The binder in this post covers a patchwork surface on a DUF7033 domain-containing protein from Thermotogae: an acidic stretch, a nearby group of mostly nonpolar side chains, and a loop with exposed backbone. It is a 79-residue minibinder, revised in rounds that each change the best design so far, called the reference. None of these binders was made or tested, so every structure and outcome is a prediction.

The target: MKNETINIHPLDVKNYIEKHLNNIFEENIKIDVDEKRNTYIINKIKEVEIYDFWNKEDEELLKDFENYSFKGDCIGTIFFFLSGFWEYTHTYLKDNFGRFPAIESFQYKKNVLEEPVADILIDKLSKELNLTYKNFYTRKNVFITHDVDILQGFKGFRFMRSLVGDVLKRKKYL

The starting binder: GREVLRIDRKYIEIIIDEDEDGYRVRVRAKDPNIMLFSRSIELIVRLIFQLYGLPYDDILELIEKRGNYIEFYVRKRRR

The predicted pose of the binder on its target:
Amino acid sequence: MKNETINIHPLDVKNYIEKHLNNIFEENIKIDVDEKRNTYIINKIKEVEIYDFWNKEDEELLKDFENYSFKGDCIGTIFFFLSGFWEYTHTYLKDNFGRFPAIESFQYKKNVLEEPVADILIDKLSKELNLTYKNFYTRKNVFITHDVDILQGFKGFRFMRSLVGDVLKRKKYL
Amino acid sequence: GREVLRIDRKYIEIIIDEDEDGYRVRVRAKDPNIMLFSRSIELIVRLIFQLYGLPYDDILELIEKRGNYIEFYVRKRRR
Repeated sequence: MKNETINIHPLDVKNYIEKHLNNIFEENIKIDVDEKRNTYIINKIKEVEIYDFWNKEDEELLKDFENYSFKGDCIGTIFFFLSGFWEYTHTYLKDNFGRFPAIESFQYKKNVLEEPVADILIDKLSKELNLTYKNFYTRKNVFITHDVDILQGFKGFRFMRSLVGDVLKRKKYL
Repeated sequence: GREVLRIDRKYIEIIIDEDEDGYRVRVRAKDPNIMLFSRSIELIVRLIFQLYGLPYDDILELIEKRGNYIEFYVRKRRR
């Protein structure tokens, strides 16, 4: 799979986020990638410049993340947090139980550890585009902690499935 | 169970109660219009458990998800 490495393409990001948003909002959401302008275009209304976080050094990522986004790229920022990209690219920092140290997390370094950045950005986008959340309610006693909504969005996205699989290998941590 | 951790931040409140087998983790967004997603909150919860030194198994059980509220159960590491 050509998209399993650090060579994330904007189409991978937009495909995942487009599917995620269509699962949670009543409205049909279309994200286009304009390669010439280097932008995501959401519902032909909102245009944001693509921030290629997968090509950045750690210091650049830390500098460029301000006010809950990477230079205004809400699409890339949501994907960055939901994918666990920082942890994926820093697996050598895991402890003896295969857990990522909180003090090494991007969220800790940027003082957003207890903040649902992706969910906040999605809410801001919903208000900007006048979107209506679907009515979700889930009550299940499921012994596997996968977010069912996210996992269904990952079925065609090899990078995300690989990252989730590594984190959820239970026997490695016992 | 008894409350072992309460985190009250600008956007969310997290309450963790301990019982014999694990932890009941309740997460609520303070803005009722913000929908919380299990993947986002799972990542936060794992980092919090590491930061505060709570001994946990890798498996989080989704108990309830409703708009601005998510509840997980997290088992203690067996020993």

Changes always refer to the binder, and the residues they contact belong to the target.

## Round 1

How is L51I+R66M expected to bind relative to the reference? Likely far worse. In the reference, the binder's helix rests L51 on target A102, Y108 and L113, while strand residue R66 lies against Y137. The variant finds no reliable pose, so neither loss can be singled out.

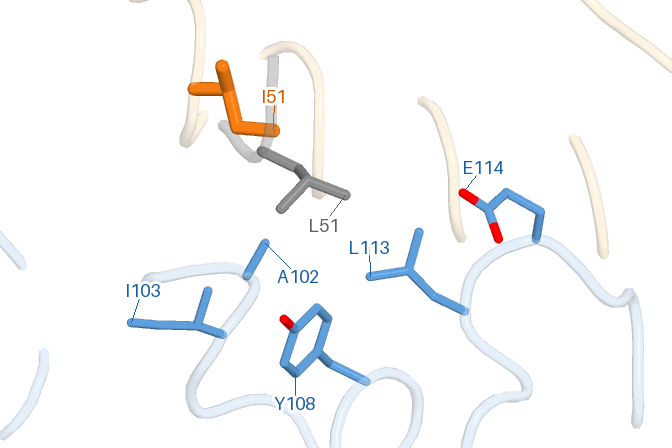
L51I, overlaid on the earlier pose, near target A102, Y108 and L113, with the old side chain gray, the new one orange and the target's residues blue. Here and below, any dashes link polar atoms that lie close in one sampled model; the text follows the consensus of the predictions, so the two can differ.

## Round 2

True or false: Y11M+D58V makes a weaker binder? True, it is predicted to be much weaker. At loop position 11, methionine keeps target I120 but loses Y68. In another loop, valine cannot replace D58's salt bridge to target R99. Either loss could matter.

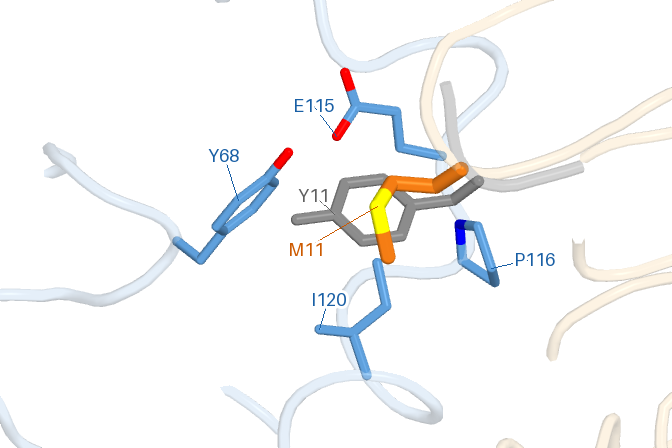
Y11M near target Y68 and I120.

## Round 3

Is N33S+M35Q+R39Q+I44M a weaker or stronger partner for the target? Stronger, the model suggests, and it becomes the reference. The binder's loop residue S33 hydrogen-bonds to target D123 and K127, which asparagine did not. On the helix, M44 extends its contact from P116 to E114 and E115. These gains may outweigh Q35 losing F136 and Q39 giving up arginine's hydrogen bonds to L82 and D147.

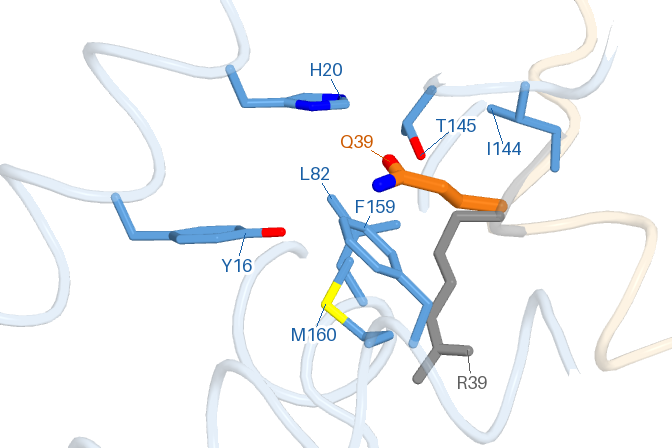
R39Q near target Y16, H20 and L82.

## Round 4

What is the predicted effect of L36V+S40N+Y56K+L60A? Negative, and strongly so. The shorter V36 loses target P116, N40 drops serine's hydrogen bond to D119, and K56 leaves R99, perhaps repelled by its charge. A60 loses only a faint contact. The whole pose shifts, making blame hard to assign.

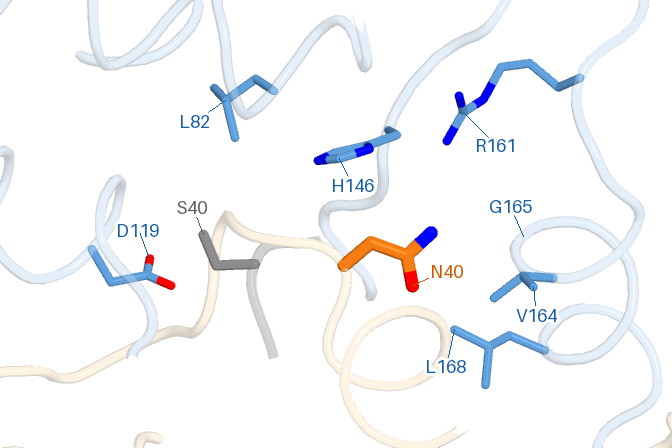
S40N near target L82 and D119.

## Round 5

Does I7H+K10R+S33L damage the interface? Yes, predicted binding suffers. The binder's H7 adds a hydrogen bond to target E114, and position 10 stays peripheral. Leucine at 33, however, has no hydroxyl to bond with D123 and K127, a plausible source of the decline.

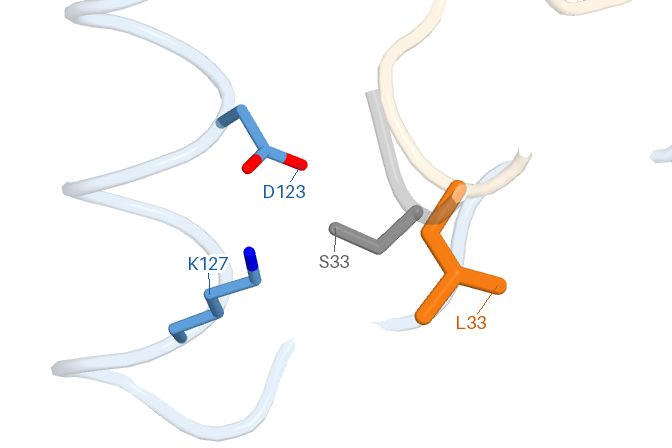
S33L near target D123 and K127.

## Round 6

How should Q35R+I41V compare with the reference? It likely binds worse. The binder's R35 still rests on target Y133, while the smaller V41 loses a slight touch on P116. Its helix neighbor M44 also leaves P116, so looser packing there may be responsible.

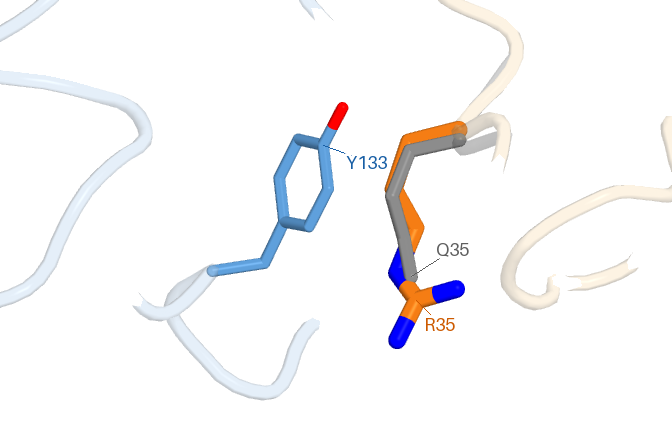
Q35R beside target Y133.

## Round 7

True or false: S40H+L47Q+Y52Q weakens binding? False, predicted binding barely shifts, and the reference stays. On the binder's helix, H40 trades the hydrogen bond to target D119 for packing against L82, P116 and A118. Q47 keeps A102 and L113 but loses S105, and position 52 had little contact to lose. Gains and losses may cancel.

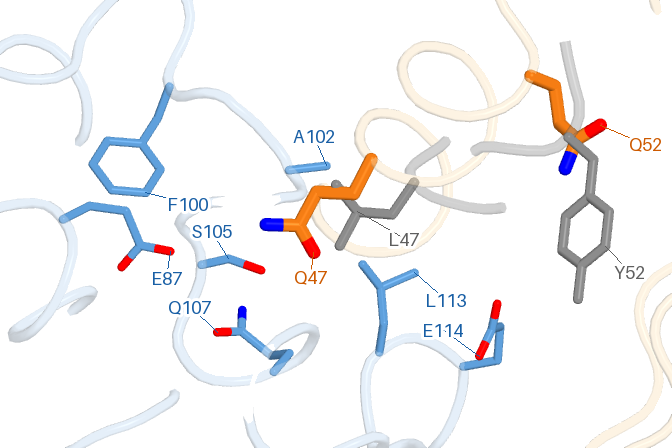
L47Q and Y52Q near target A102, S105, L113 and E114.

## Round 8

Is R9K+L51F+I63K a weaker or stronger partner? Weaker, by prediction. The binder's K9 loses arginine's salt bridge to target E114, and K63 replaces a backbone hydrogen bond to K140 with a bond to N141. The bulkier F51 adds I103 to its contacts, but the extra packing does not rescue this combination.

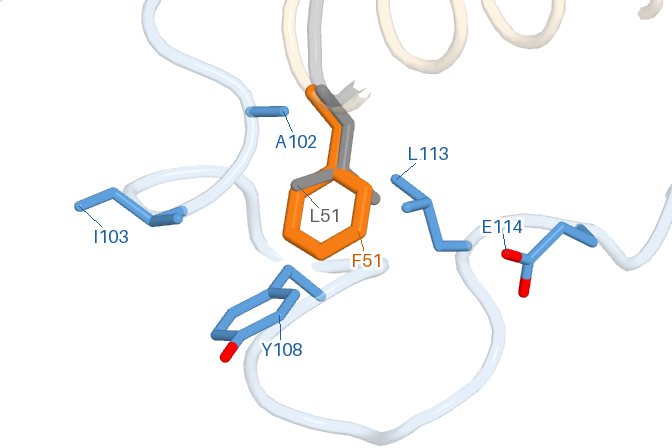
L51F among target A102, I103, Y108 and L113.

## Round 9

What does Q35P+F37I+D58E+L62P do to predicted binding? Harm. The binder's P35 keeps target Y133, but I37 leaves it for Y137, and E58 loses the R99 salt bridge despite keeping its charge. Proline has no backbone NH and suits strands poorly, which may explain why P62 loses the backbone bond to N141. The pose shifts too.

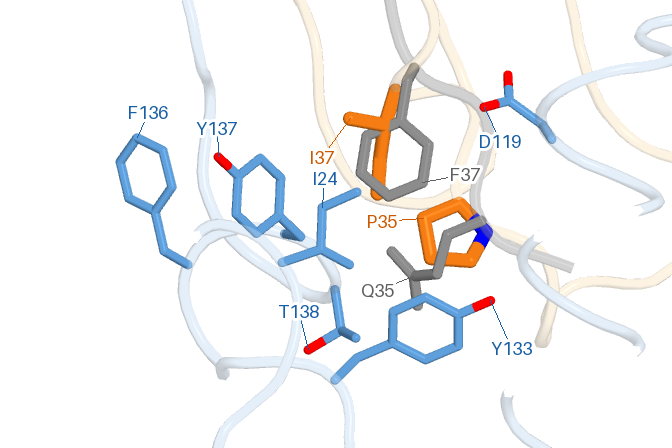
F37I and Q35P near target I24, Y133 and Y137.

## Round 10

Does L43N+Y56F+K65S damage the interface? No, it likely helps, and this variant becomes the reference. The binder's F56 stays against target R99 and gains a backbone hydrogen bond to it. S65 keeps its backbone bond to T138, which needs no long side chain. N43 puts a polar group where leucine only brushed E87 and Q107. No single change can claim the gain.

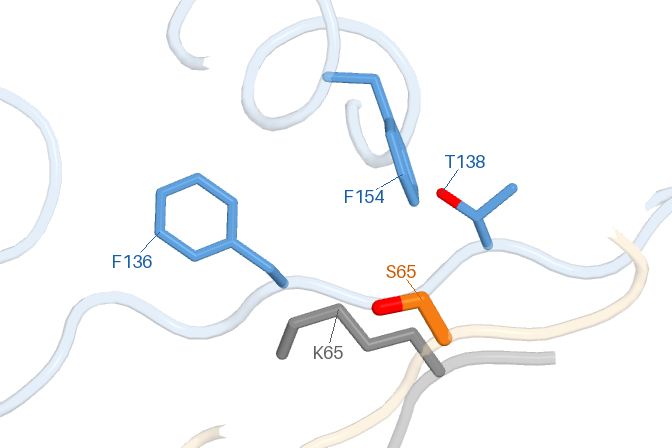
K65S near target F136 and T138.

## Round 11

How is I12L+Q35M expected to fare against the reference? About the same, so neither change is kept. The binder's L12 still rests on target P116, and M35 on Y133. Binder K10 and Y11 gain backbone bonds to E115, without a clear net benefit.

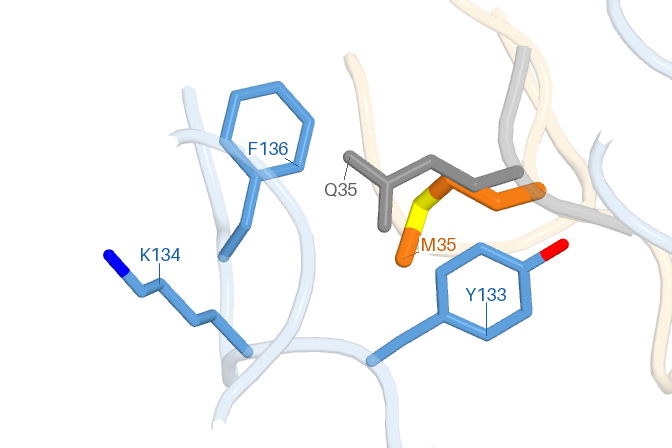
Q35M near target Y133 and F136.

## Round 12

True or false: I12A+F49L makes a weaker binder? False, it is predicted to be stronger and becomes the reference. The binder's strand residue A12 still reaches target P116, while R9 gains a salt bridge to E115 and a hydrogen bond to N111's backbone. A smaller side chain may let that loop settle differently. Helix position 49 has no lasting target contact either way, but an indirect contribution remains possible.

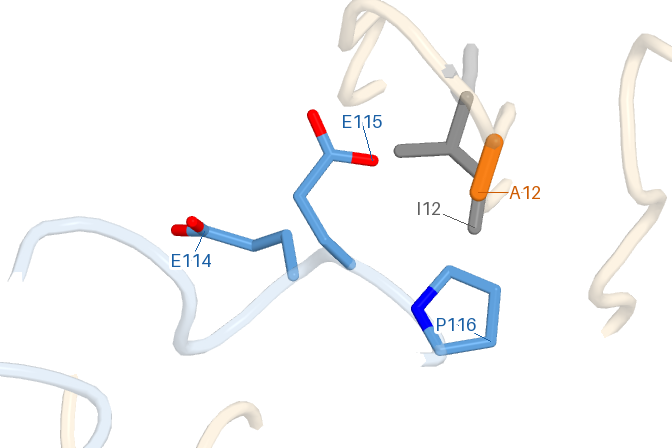
I12A near target E114, E115 and P116.

## Round 13

Is Q35R+S65R a weaker or stronger partner? Apparently neither, in the model. The binder's R35 keeps target Y133 and loses F136, while R65 picks up F136 and retains the T138 backbone bond. Q35R is tolerated here, which hints that I41V mattered in round 6. The reference stays.

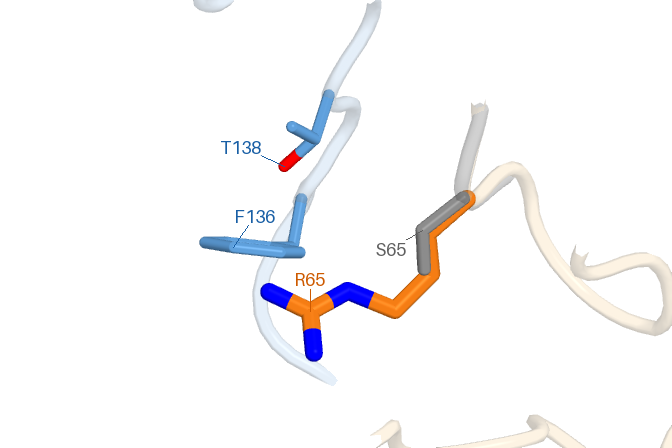
S65R near target F136 and T138.

## Round 14

What is the expected effect of Q35F+Q39I+S65Q? Neutral, and the reference stands. The binder's F35 keeps target Y133, and Q65 keeps the T138 bond. I39 exchanges glutamine's Y16 hydrogen bond and L82 contact for packing on F157 and R161, perhaps an even trade. Binder R9 also loses its bonds to N111 and E115, so those seem dispensable.

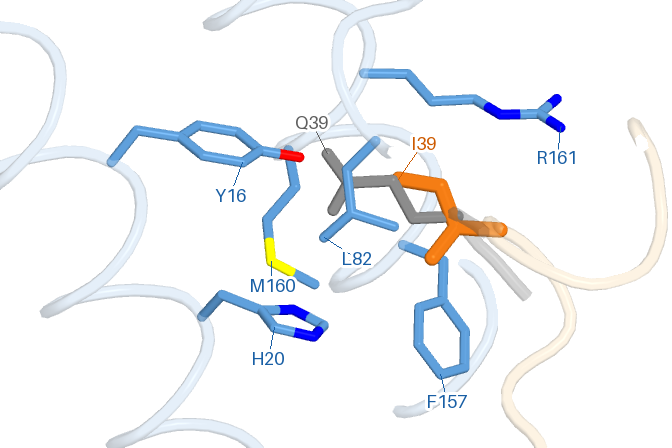
Q39I near target Y16, L82, F157 and R161.

## Round 15

Does R24K+D57E hurt the interface? No, predicted binding holds, and the reference stays. Both changes preserve charge at peripheral sites: the binder's strand position 24 has no lasting target contact, and loop position 57 only grazes R99.

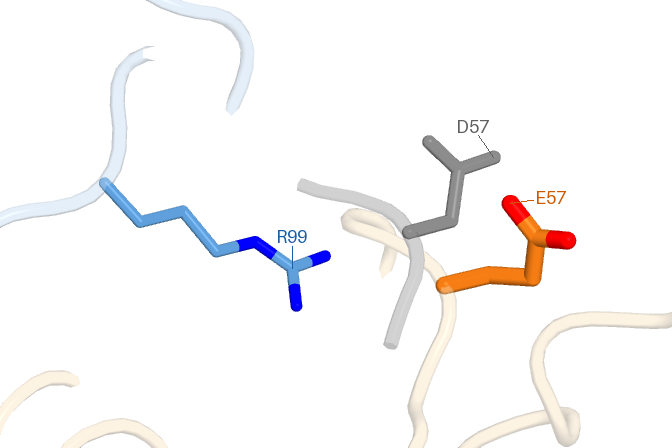
D57E near target R99.

## Round 16

How should D57E+R77D bind relative to the reference? Likely comparably, so neither is kept. The binder's R77 sits near the like-charged target R99, and aspartate removes that potential repulsion. Yet D77, like E57, hardly reaches R99, which may be why the reversal brings no clear gain.

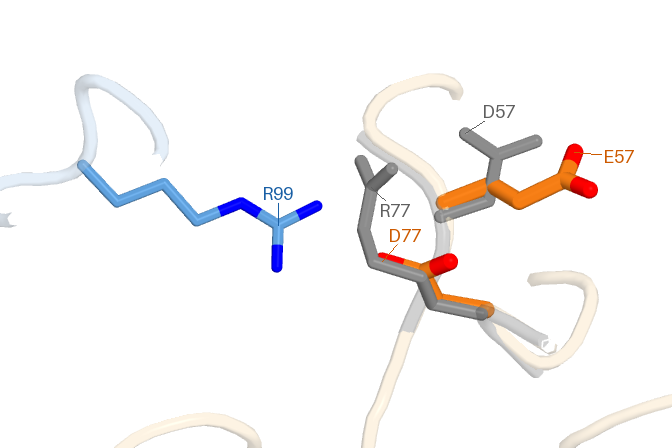
R77D and D57E near target R99.

## Round 17

True or false: K10R+Q35K+L47V+R77K weakens binding? True, according to the prediction. The binder's R10 keeps its backbone bond to target E115, and K77 remains near R99. K35 loses F136 and the shorter V47 loses S105, though similar losses were tolerated earlier. Binder Q39 and Q50 also lose contacts with Y16 and A102, so small costs may add up.

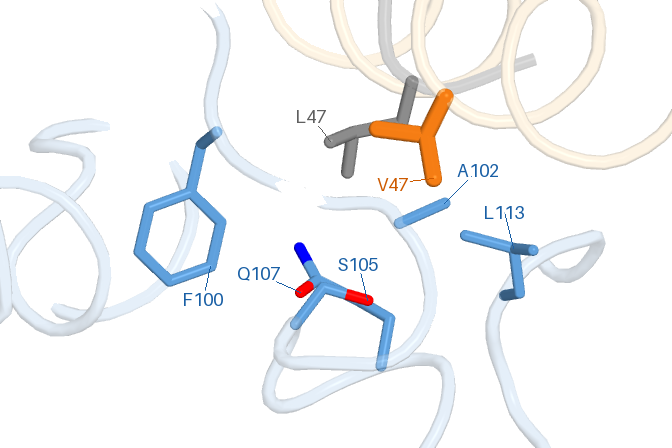
L47V near target A102, S105 and L113.

## Round 18

Is Q35R+N43S+Q50N+S65E a weaker or stronger partner? Neither, as modelled, and the reference stays. The binder's N50 keeps a hydrogen bond to target A102's backbone but loses the one to F100. E65 drops the T138 bond, while R35 gains one to K134's backbone, perhaps compensating. S43 remains peripheral.

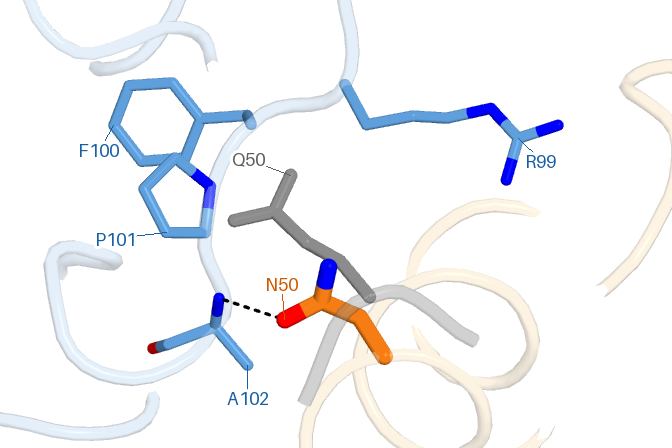
Q50N near target F100, P101 and A102.

## The resulting design

The best design comes from round 12 and is predicted to bind far better than the start, with a confidently modelled interface. It carries I12A+N33S+M35Q+R39Q+L43N+I44M+F49L+Y56F+K65S.

Its sequence: GREVLRIDRKYAEIIIDEDEDGYRVRVRAKDPSIQLFSQSIENMVRLILQLYGLPFDDILELIESRGNYIEFYVRKRRR

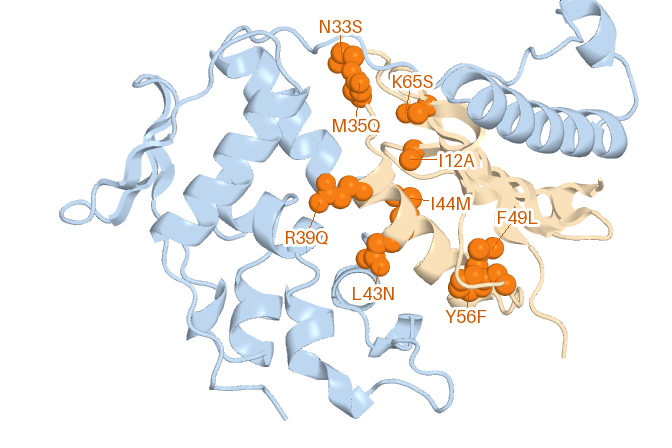
The final complex, with the target pale blue, the binder pale orange and side chains that differ from the start as orange spheres.

## What this target wants

Along the target's E114, E115 and P116, the predictions favor the binder's R9 for charge pairing and L36 and M44 for packing, with room for a small alanine at 12. Nearby, binder Y11 covers target Y68 and I120. Serine at binder position 33 suits target D123 and K127, and F37 spans I24 and Y133. Leucines at 47 and 51 cover the patch around target A102 and L113, while an aromatic at 56 and aspartate at 58 engage R99.

Binder positions 35 and 65 accept varied side chains, and adjusting charged residues at 24, 57 and 77 offers little predicted gain. Since changes came in groups, the cautions are inferences: the predictions favor avoiding a nonpolar residue at 33, proline in the strand at 62, replacements for L51, and changes that remove the salt bridges to target E114 and R99.